Engineer: The target is the Immunity protein 35 domain-containing protein from Actinoallomurus.

Target sequence: MHSMTREAATRIAKLFIERTFPADQYPRIVIIDSATIESPCGWMFVYTTEKALETRDSNYGLIGAGPVLVRREDGRIVEFSSKYTPQAALQAYEQDPARFPSNG

Starting minibinder: MKESLKKFIKILKKLNKNGELDIVSIEIKNFNGRERVIVRFPKKLVFSFFLDDGFEEDAKKVYKKIKKFFKKQ

In silico complex, binder last:
Amino acid sequence: MHSMTREAATRIAKLFIERTFPADQYPRIVIIDSATIESPCGWMFVYTTEKALETRDSNYGLIGAGPVLVRREDGRIVEFSSKYTPQAALQAYEQDPARFPSNG
Amino acid sequence: MKESLKKFIKILKKLNKNGELDIVSIEIKNFNGRERVIVRFPKKLVFSFFLDDGFEEDAKKVYKKIKKFFKKQ
Repeated sequence: MHSMTREAATRIAKLFIERTFPADQYPRIVIIDSATIESPCGWMFVYTTEKALETRDSNYGLIGAGPVLVRREDGRIVEFSSKYTPQAALQAYEQDPARFPSNG
Repeated sequence: MKESLKKFIKILKKLNKNGELDIVSIEIKNFNGRERVIVRFPKKLVFSFFLDDGFEEDAKKVYKKIKKFFKKQ
């Protein structure tokens, strides 16, 4: 049953962000902790630029950065397009996980 | 190359040539089997989004941000 904690999933999500958005090429990016959704299949994380959060101006936010699921079963990342809300992404994943292959 | 991607790049290059944008780079990177288009501007302003799903929605967001963010009304 227990395969992962929220803390471990958060560390995996942070590593994904660092790989995908290297600090020498991108502004500082942070997880919106209050937007994290826990489910039986894992944790859905939302992230954006620190500047967007500090200014409360979504124009400084990321484009194309959809939510990311860290799978409870194996800790692998599933990236979603930005057309999904985190709730819709979870719903779609639960209905047909094969549609959303993990990042290895 | 997808037609919508060709159109997106063409529009951005035209705006850049006209002096309306100051693009640092446009590149396509493969990231774990999925392609992303990455458009960089000065001061670490970057637009990065998938080509396979949600591209047209994200491209529309880029156009809106360009109008609002770079071309003040």

Analyst: All structures and binding outcomes here are computational estimates, and none has been measured.

Engineer: The first trial is Val62Phe, in the binder's second helix. Does it do anything to binding at all?

Analyst: Yes, it weakens predicted binding. Val62 rests against target Ile63, and with phenylalanine there is no reliable bound arrangement. The larger ring may be hard to accommodate in this sequence context. The starting design remains the parent sequence.

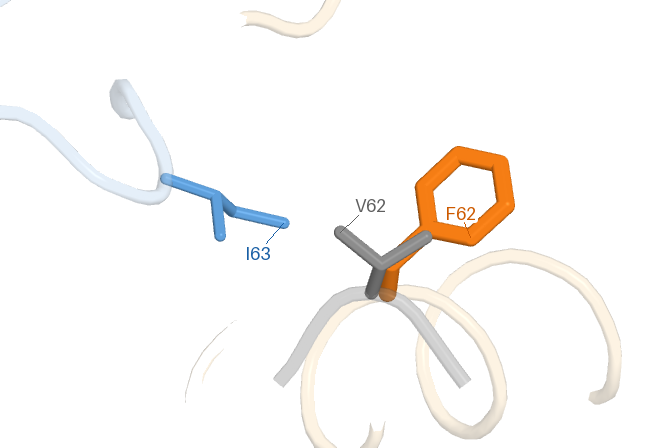
Val62Phe beside target Ile63, with the old side chain in gray, the new one in orange and the target in blue. The close-ups each come from a single predicted structure, whose polar contacts are dashed; the description keeps to bonds found in a majority of the models.

Engineer: Would you expect Lys44Gly, Phe49Leu and Asp58Val together to help the binder engage the target?

Analyst: No, they should hinder engagement. In the parent sequence, loop residue Lys44 hydrogen-bonds to the backbone of target Ala23 and lies against target Tyr26 and Pro27. Phe49, on the third strand, meets target Ile63 and Gly64, while Asp58, on the second helix, touches target Ile63 and hydrogen-bonds to target Ser82. The variant cannot be placed with confidence, and no single substitution can take the blame.

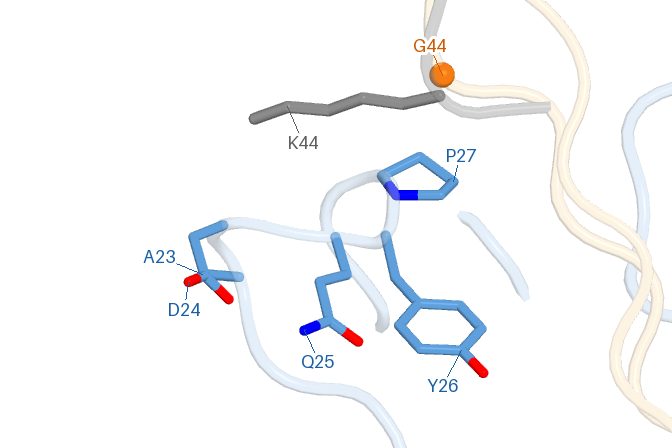
Lys44Gly near target Ala23, Tyr26 and Pro27, with the variant laid onto the parent sequence's pose.

Engineer: Does combining Arg40Asn, Val46Leu and Glu57Lys strengthen binding?

Analyst: No, computed binding gets weaker. Arg40, on the binder's second strand, hydrogen-bonds to target Gln25, and Val46, on the third, sits against target Tyr26. Glu57, in the second helix, has no consistent partner. Asparagine may be too short to keep the hydrogen bond, but the variant's placement is uncertain and the three effects cannot be separated.

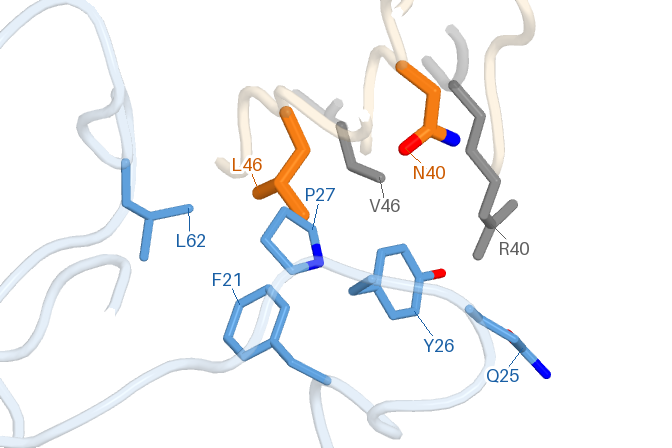
Val46Leu and Arg40Asn with target Phe21, Gln25, Tyr26 and Pro27.

Engineer: Give me a call on Arg34Ala, Ile38Val and Phe69Trp as a set: keep, cut, or indifferent?

Analyst: Cut; predicted binding worsens. On the binder's second strand, Arg34 hydrogen-bonds to the backbone of target Glu79 and Ile38 only grazes target Tyr26. Phe69, in the second helix, lies against target Asn59 and Tyr60. No dependable complex emerges for the variant. Losing arginine's hydrogen bond or enlarging the ring could matter, but this trial isolates neither.

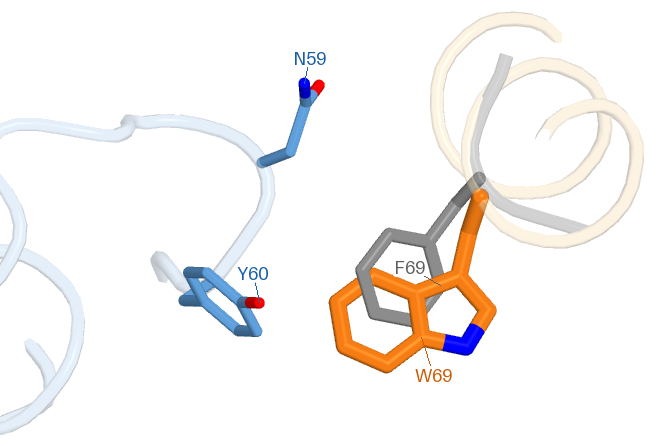
Phe69Trp beside target Asn59 and Tyr60.

Engineer: Do Lys44Asp, Val62Phe and Lys67Arg together do anything to binding?

Analyst: Yes, they greatly strengthen predicted binding, and this becomes the parent sequence. Asp44 gives up lysine's contacts with target Ala23 and Tyr26 and just brushes target Pro27. Phe62 meets target Ile63 as valine does, and position 67, in the second helix, has no lasting contact either way. Elsewhere, binder Phe31 moves from target Thr20 to Pro22 and Gln25, binder Asn32 trades target Asn103 for Arg19, and binder Asp53 loses its salt bridge to target Lys83.

Since Val62Phe alone is unfavorable, the gain seems to need at least one of the other substitutions. Perhaps the shorter, oppositely charged side chain at 44 lets the binder settle differently, though that is only an inference.

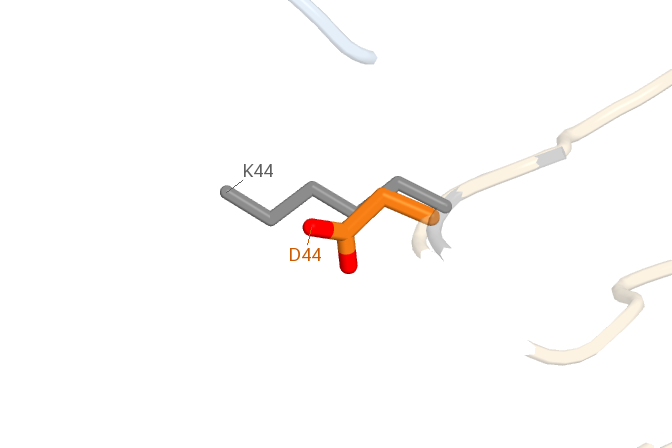
Lys44Asp, with the old binder laid onto the new pose and no target residue near enough to draw.

Engineer: Would you expect Lys65Tyr to help the binder engage?

Analyst: No, it should hinder engagement severely. From the second helix, Lys65 hydrogen-bonds to the backbone of target Ser58 and runs alongside target Asn59 and Ile63. Lysine offers a flexible hydrocarbon stem with a donor at its tip. A rigid ring probably cannot copy both roles, and the variant has no convincing placement.

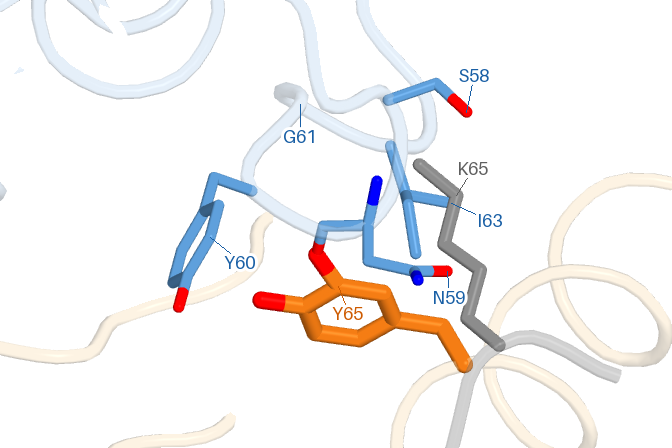
Lys65Tyr with target Ser58, Asn59 and Ile63.

Engineer: Does Ser48Glu strengthen binding to the target?

Analyst: No, modelled binding gets much weaker. Ser48, on the binder's third strand, sits against target Tyr26 and hydrogen-bonds to it. Glutamate's own contacts are unresolved, but it likely forces extra length and a negative charge into a space suited to a small hydroxyl.

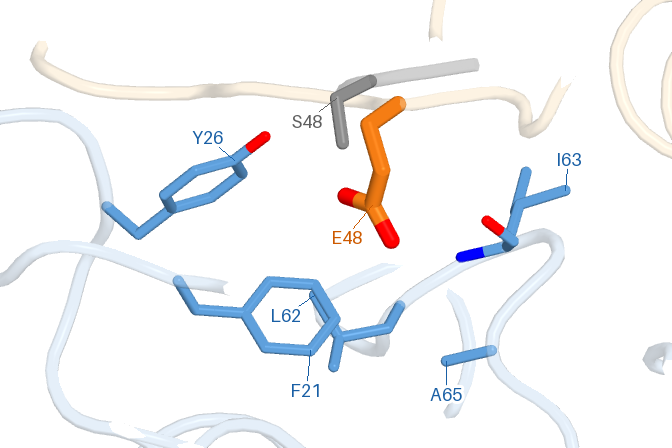
Ser48Glu with target Phe21, Tyr26, Leu62 and Ile63.

Engineer: What is your call on Phe47Asp: keep, cut, or indifferent?

Analyst: Cut; predicted binding worsens sharply. Phe47, also on the third strand, leans on target Ile63, and with aspartate no clear binding mode appears. A carboxylate is costly to take out of water, and an isoleucine side chain offers nothing in return, which may explain the loss.

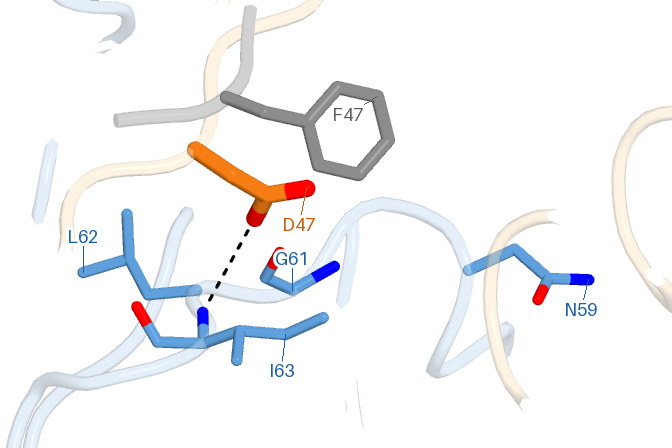
Phe47Asp near target Asn59, Gly61, Leu62 and Ile63.

Engineer: Does Arg40Thr affect binding at all?

Analyst: Yes, it is predicted to weaken it greatly. In this parent sequence, Arg40 hydrogen-bonds to both the backbone and the side chain of target Gln25. Threonine can form hydrogen bonds too, but it is probably too short to reach, and the binder no longer finds a well-defined position.

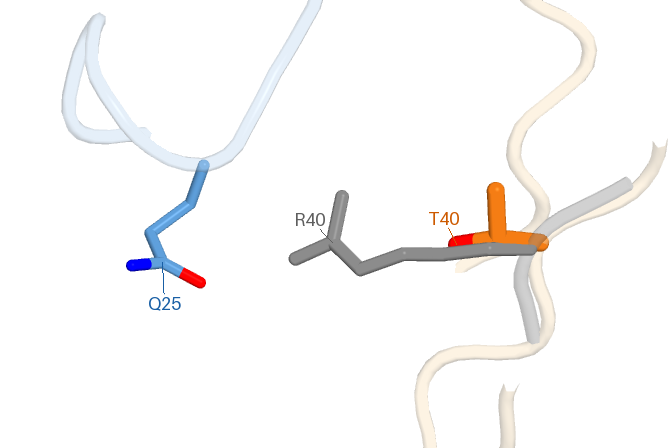
Arg40Thr and target Gln25, with the variant laid onto the parent sequence's pose.

Engineer: Would you expect Phe31Gln, on the binder's first strand, to help?

Analyst: No, it should hinder engagement badly. Phe31 lies against target Pro22 and Gln25, whereas glutamine hydrogen-bonds to target Thr20 and the binder shifts. Binder Glu27 gains a hydrogen bond to target Tyr26, and binder Lys29 bonds to the target backbone at Arg19 and Thr20. Meanwhile, binder Asn32 loses its contact with target Arg19 and its bond to Thr20, and binder Arg36 lets go of that threonine's backbone. The new polar contacts apparently do not make up for the ring and the arrangement it supports.

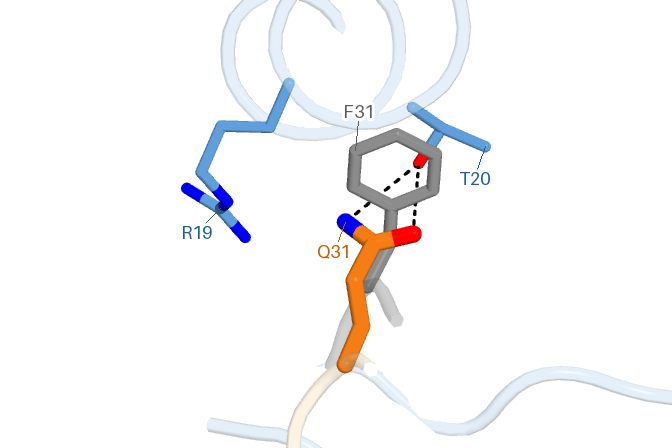
Phe31Gln near target Arg19 and Thr20, with the old binder laid onto the new pose.

Engineer: Does Arg40Lys strengthen binding?

Analyst: No, computed binding gets far weaker, with no trustworthy bound structure. Lysine keeps the positive charge and much of the length, so charge alone seems insufficient. Arginine's flat guanidinium group spreads its donors apart, which may be what lets it hold the backbone and side chain of target Gln25 together.

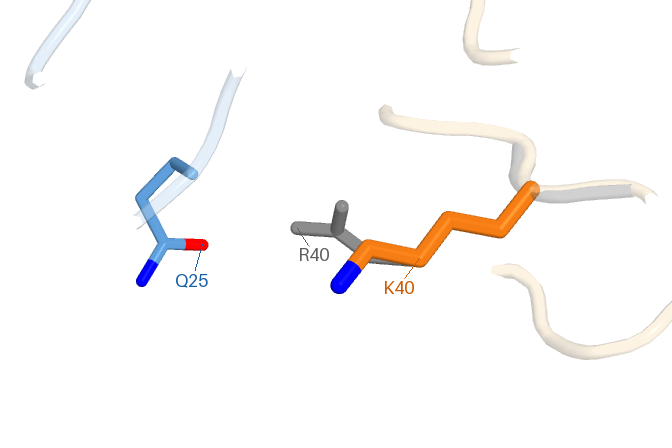
Arg40Lys and target Gln25, with the variant superimposed on the parent sequence's pose.

Engineer: Give me a call on Lys65Arg: keep, cut, or indifferent?

Analyst: Cut; expected binding is much worse, and the variant's position is unclear. Arginine retains the charge, but its broader tip may not fit where lysine reaches past target Asn59 and Ile63 to the Ser58 backbone. Taken with tyrosine, this suggests the site prefers a slender donor.

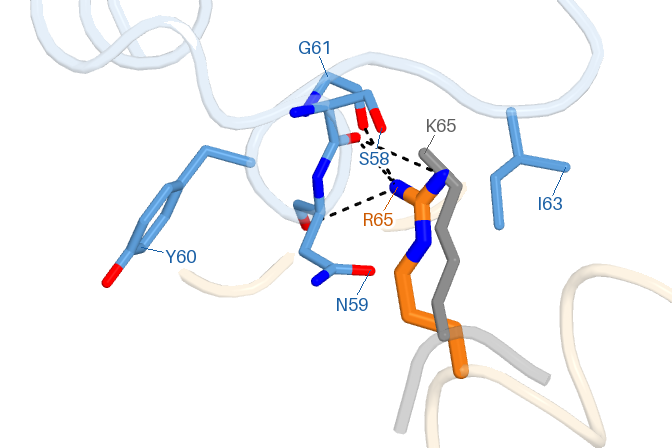
Lys65Arg with target Ser58, Asn59 and Ile63.

Engineer: Does Phe49Leu on its own do anything to binding?

Analyst: Yes, it strengthens predicted binding by a wide margin and joins the parent sequence. Phe49 touches target Ile63 from the third strand, while leucine makes no persistent target contact, so the contacts do not explain the gain. A smaller hydrophobic residue might let its neighbors seat better. The same substitution appears in the unfavorable second trial, but with two companions and a different parent sequence, so a group's result need not hold for each member.

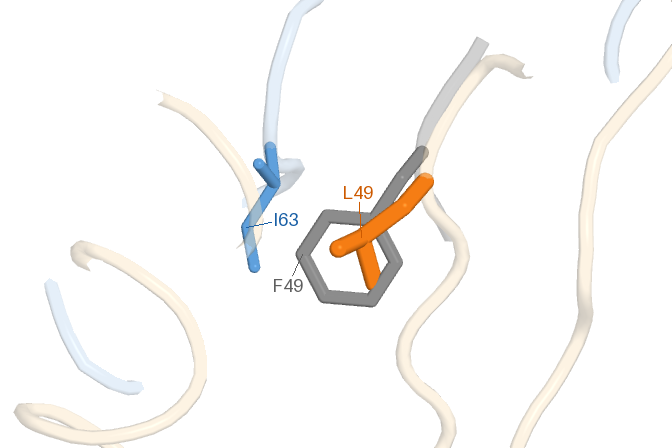
Phe49Leu beside target Ile63.

Engineer: Would you expect Arg36Met to help the binder engage?

Analyst: No, it should hinder engagement strongly. Arg36, on the second strand, hydrogen-bonds to target Tyr26 and the backbone of target Thr20. Methionine is long and flexible but has no side-chain donor, so it presumably cannot bridge them. The resulting complex is too uncertain to interpret.

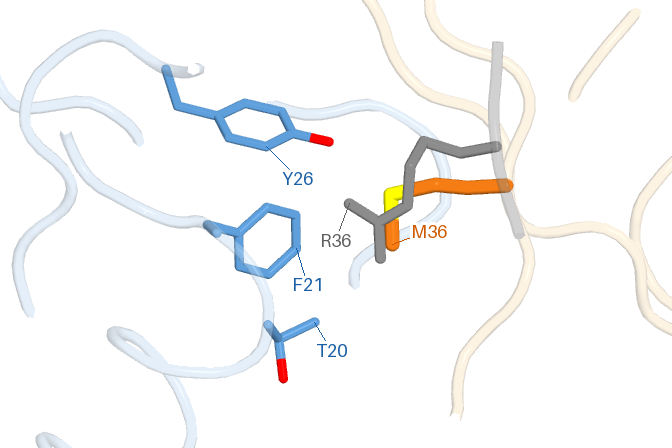
Arg36Met with target Thr20, Phe21 and Tyr26.

Engineer: Does Arg36Val strengthen binding?

Analyst: No, predicted binding gets much weaker, again without a settled pose. Valine generally suits a strand, but it has neither the reach nor the donors for target Thr20 and Tyr26. Both replacements point to arginine's polar tip as the important feature.

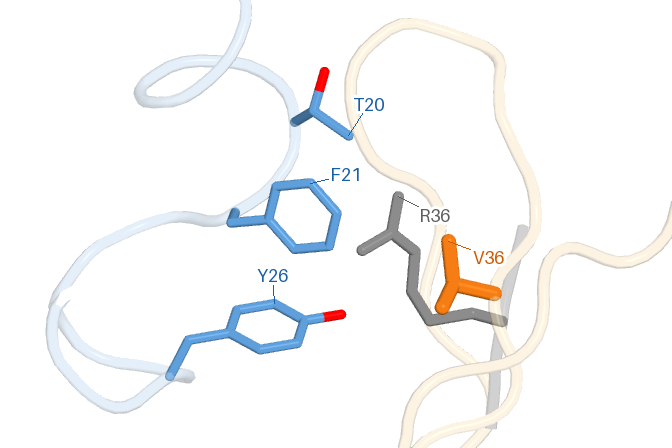
Arg36Val with target Thr20, Phe21 and Tyr26.

Engineer: And Phe62Glu: keep, cut, or indifferent?

Analyst: Cut; modelled binding falls steeply. Binder Phe62 covers target Ile63, and the glutamate variant cannot be reliably positioned. Valine and phenylalanine both make this contact, so the position seems to want a nonpolar side chain, with the suitable size depending on the surrounding sequence.

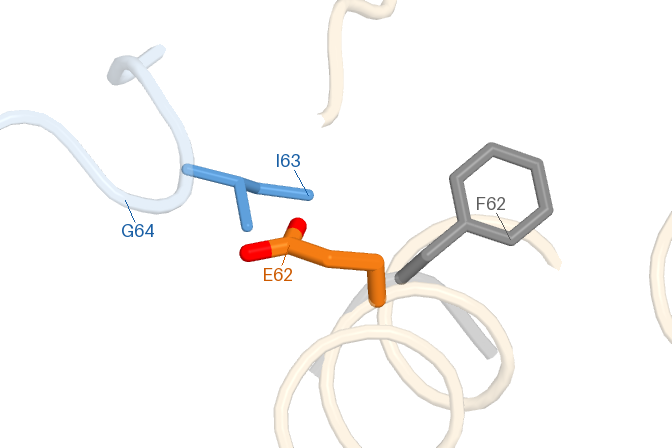
Phe62Glu near target Ile63 and Gly64, with the variant laid onto the parent sequence's pose.

Engineer: Does Arg40Asn by itself do anything to binding?

Analyst: Yes, it greatly weakens predicted binding and leaves no credible bound arrangement. Asparagine has an amide donor, but probably lacks the reach and geometry to reproduce arginine's hold on target Gln25. That agrees with the threonine and lysine results.

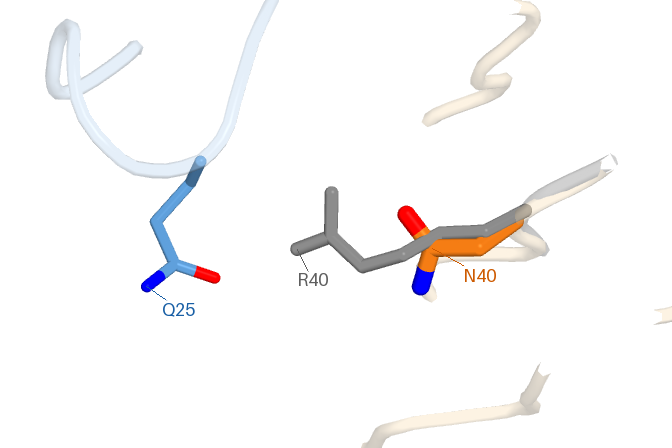
Arg40Asn and target Gln25, with the variant overlaid on the parent sequence's pose.

Engineer: Which design ranks best overall?

Analyst: The one carrying Lys44Asp, Phe49Leu, Val62Phe and Lys67Arg. Its predicted binding is far better than the starting design's, and its interface is modelled with confidence.

Final sequence: MKESLKKFIKILKKLNKNGELDIVSIEIKNFNGRERVIVRFPKDLVFSLFLDDGFEEDAKKFYKKIRKFFKKQ

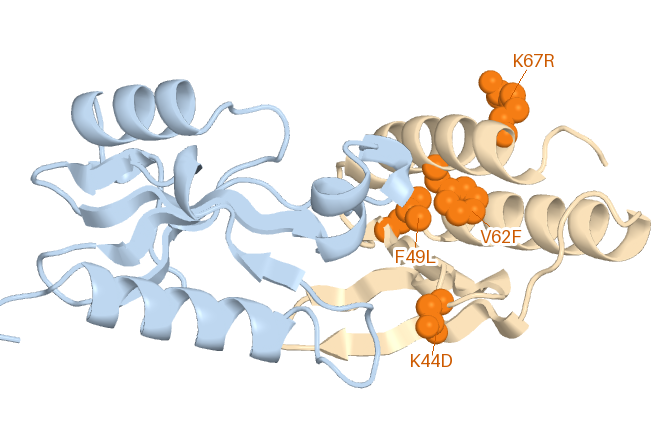
The whole final complex, with the target pale blue, the binder pale orange and the side chains that differ from the start as orange spheres.

Engineer: So what does this target want from a binder?

Analyst: The predictions favor a grip on two patches. Along target Arg19 to Pro27, they favor arginine at binder position 36, bridging target Thr20 and Tyr26, and at 40, holding target Gln25. They also prefer a small hydroxyl at 48 against target Tyr26, and an aromatic ring at 31 against target Thr20, Pro22 and Gln25. Binder Asn32, Val46 and Phe50 add to this patch, and binder Arg34 forms a salt bridge with target Glu79, though none of these four is tested alone.

Along target Ser58 to Ile63, they favor a nonpolar residue at binder position 62 and lysine at 65, with binder Leu45, Asp58, Lys68 and Phe69 also in contact. Leucine is preferred to phenylalanine at 49, despite making no steady contact. Asp44, Phe62 and Arg67 are supported as an improvement only together.

The predictions argue against negative charge at binder positions 47, 48 and 62, glutamine at 31, and nonpolar replacements at 36. Even exchanging arginine and lysine at 40 or 65 is strongly disfavored, so side-chain shape appears to matter there as well as charge.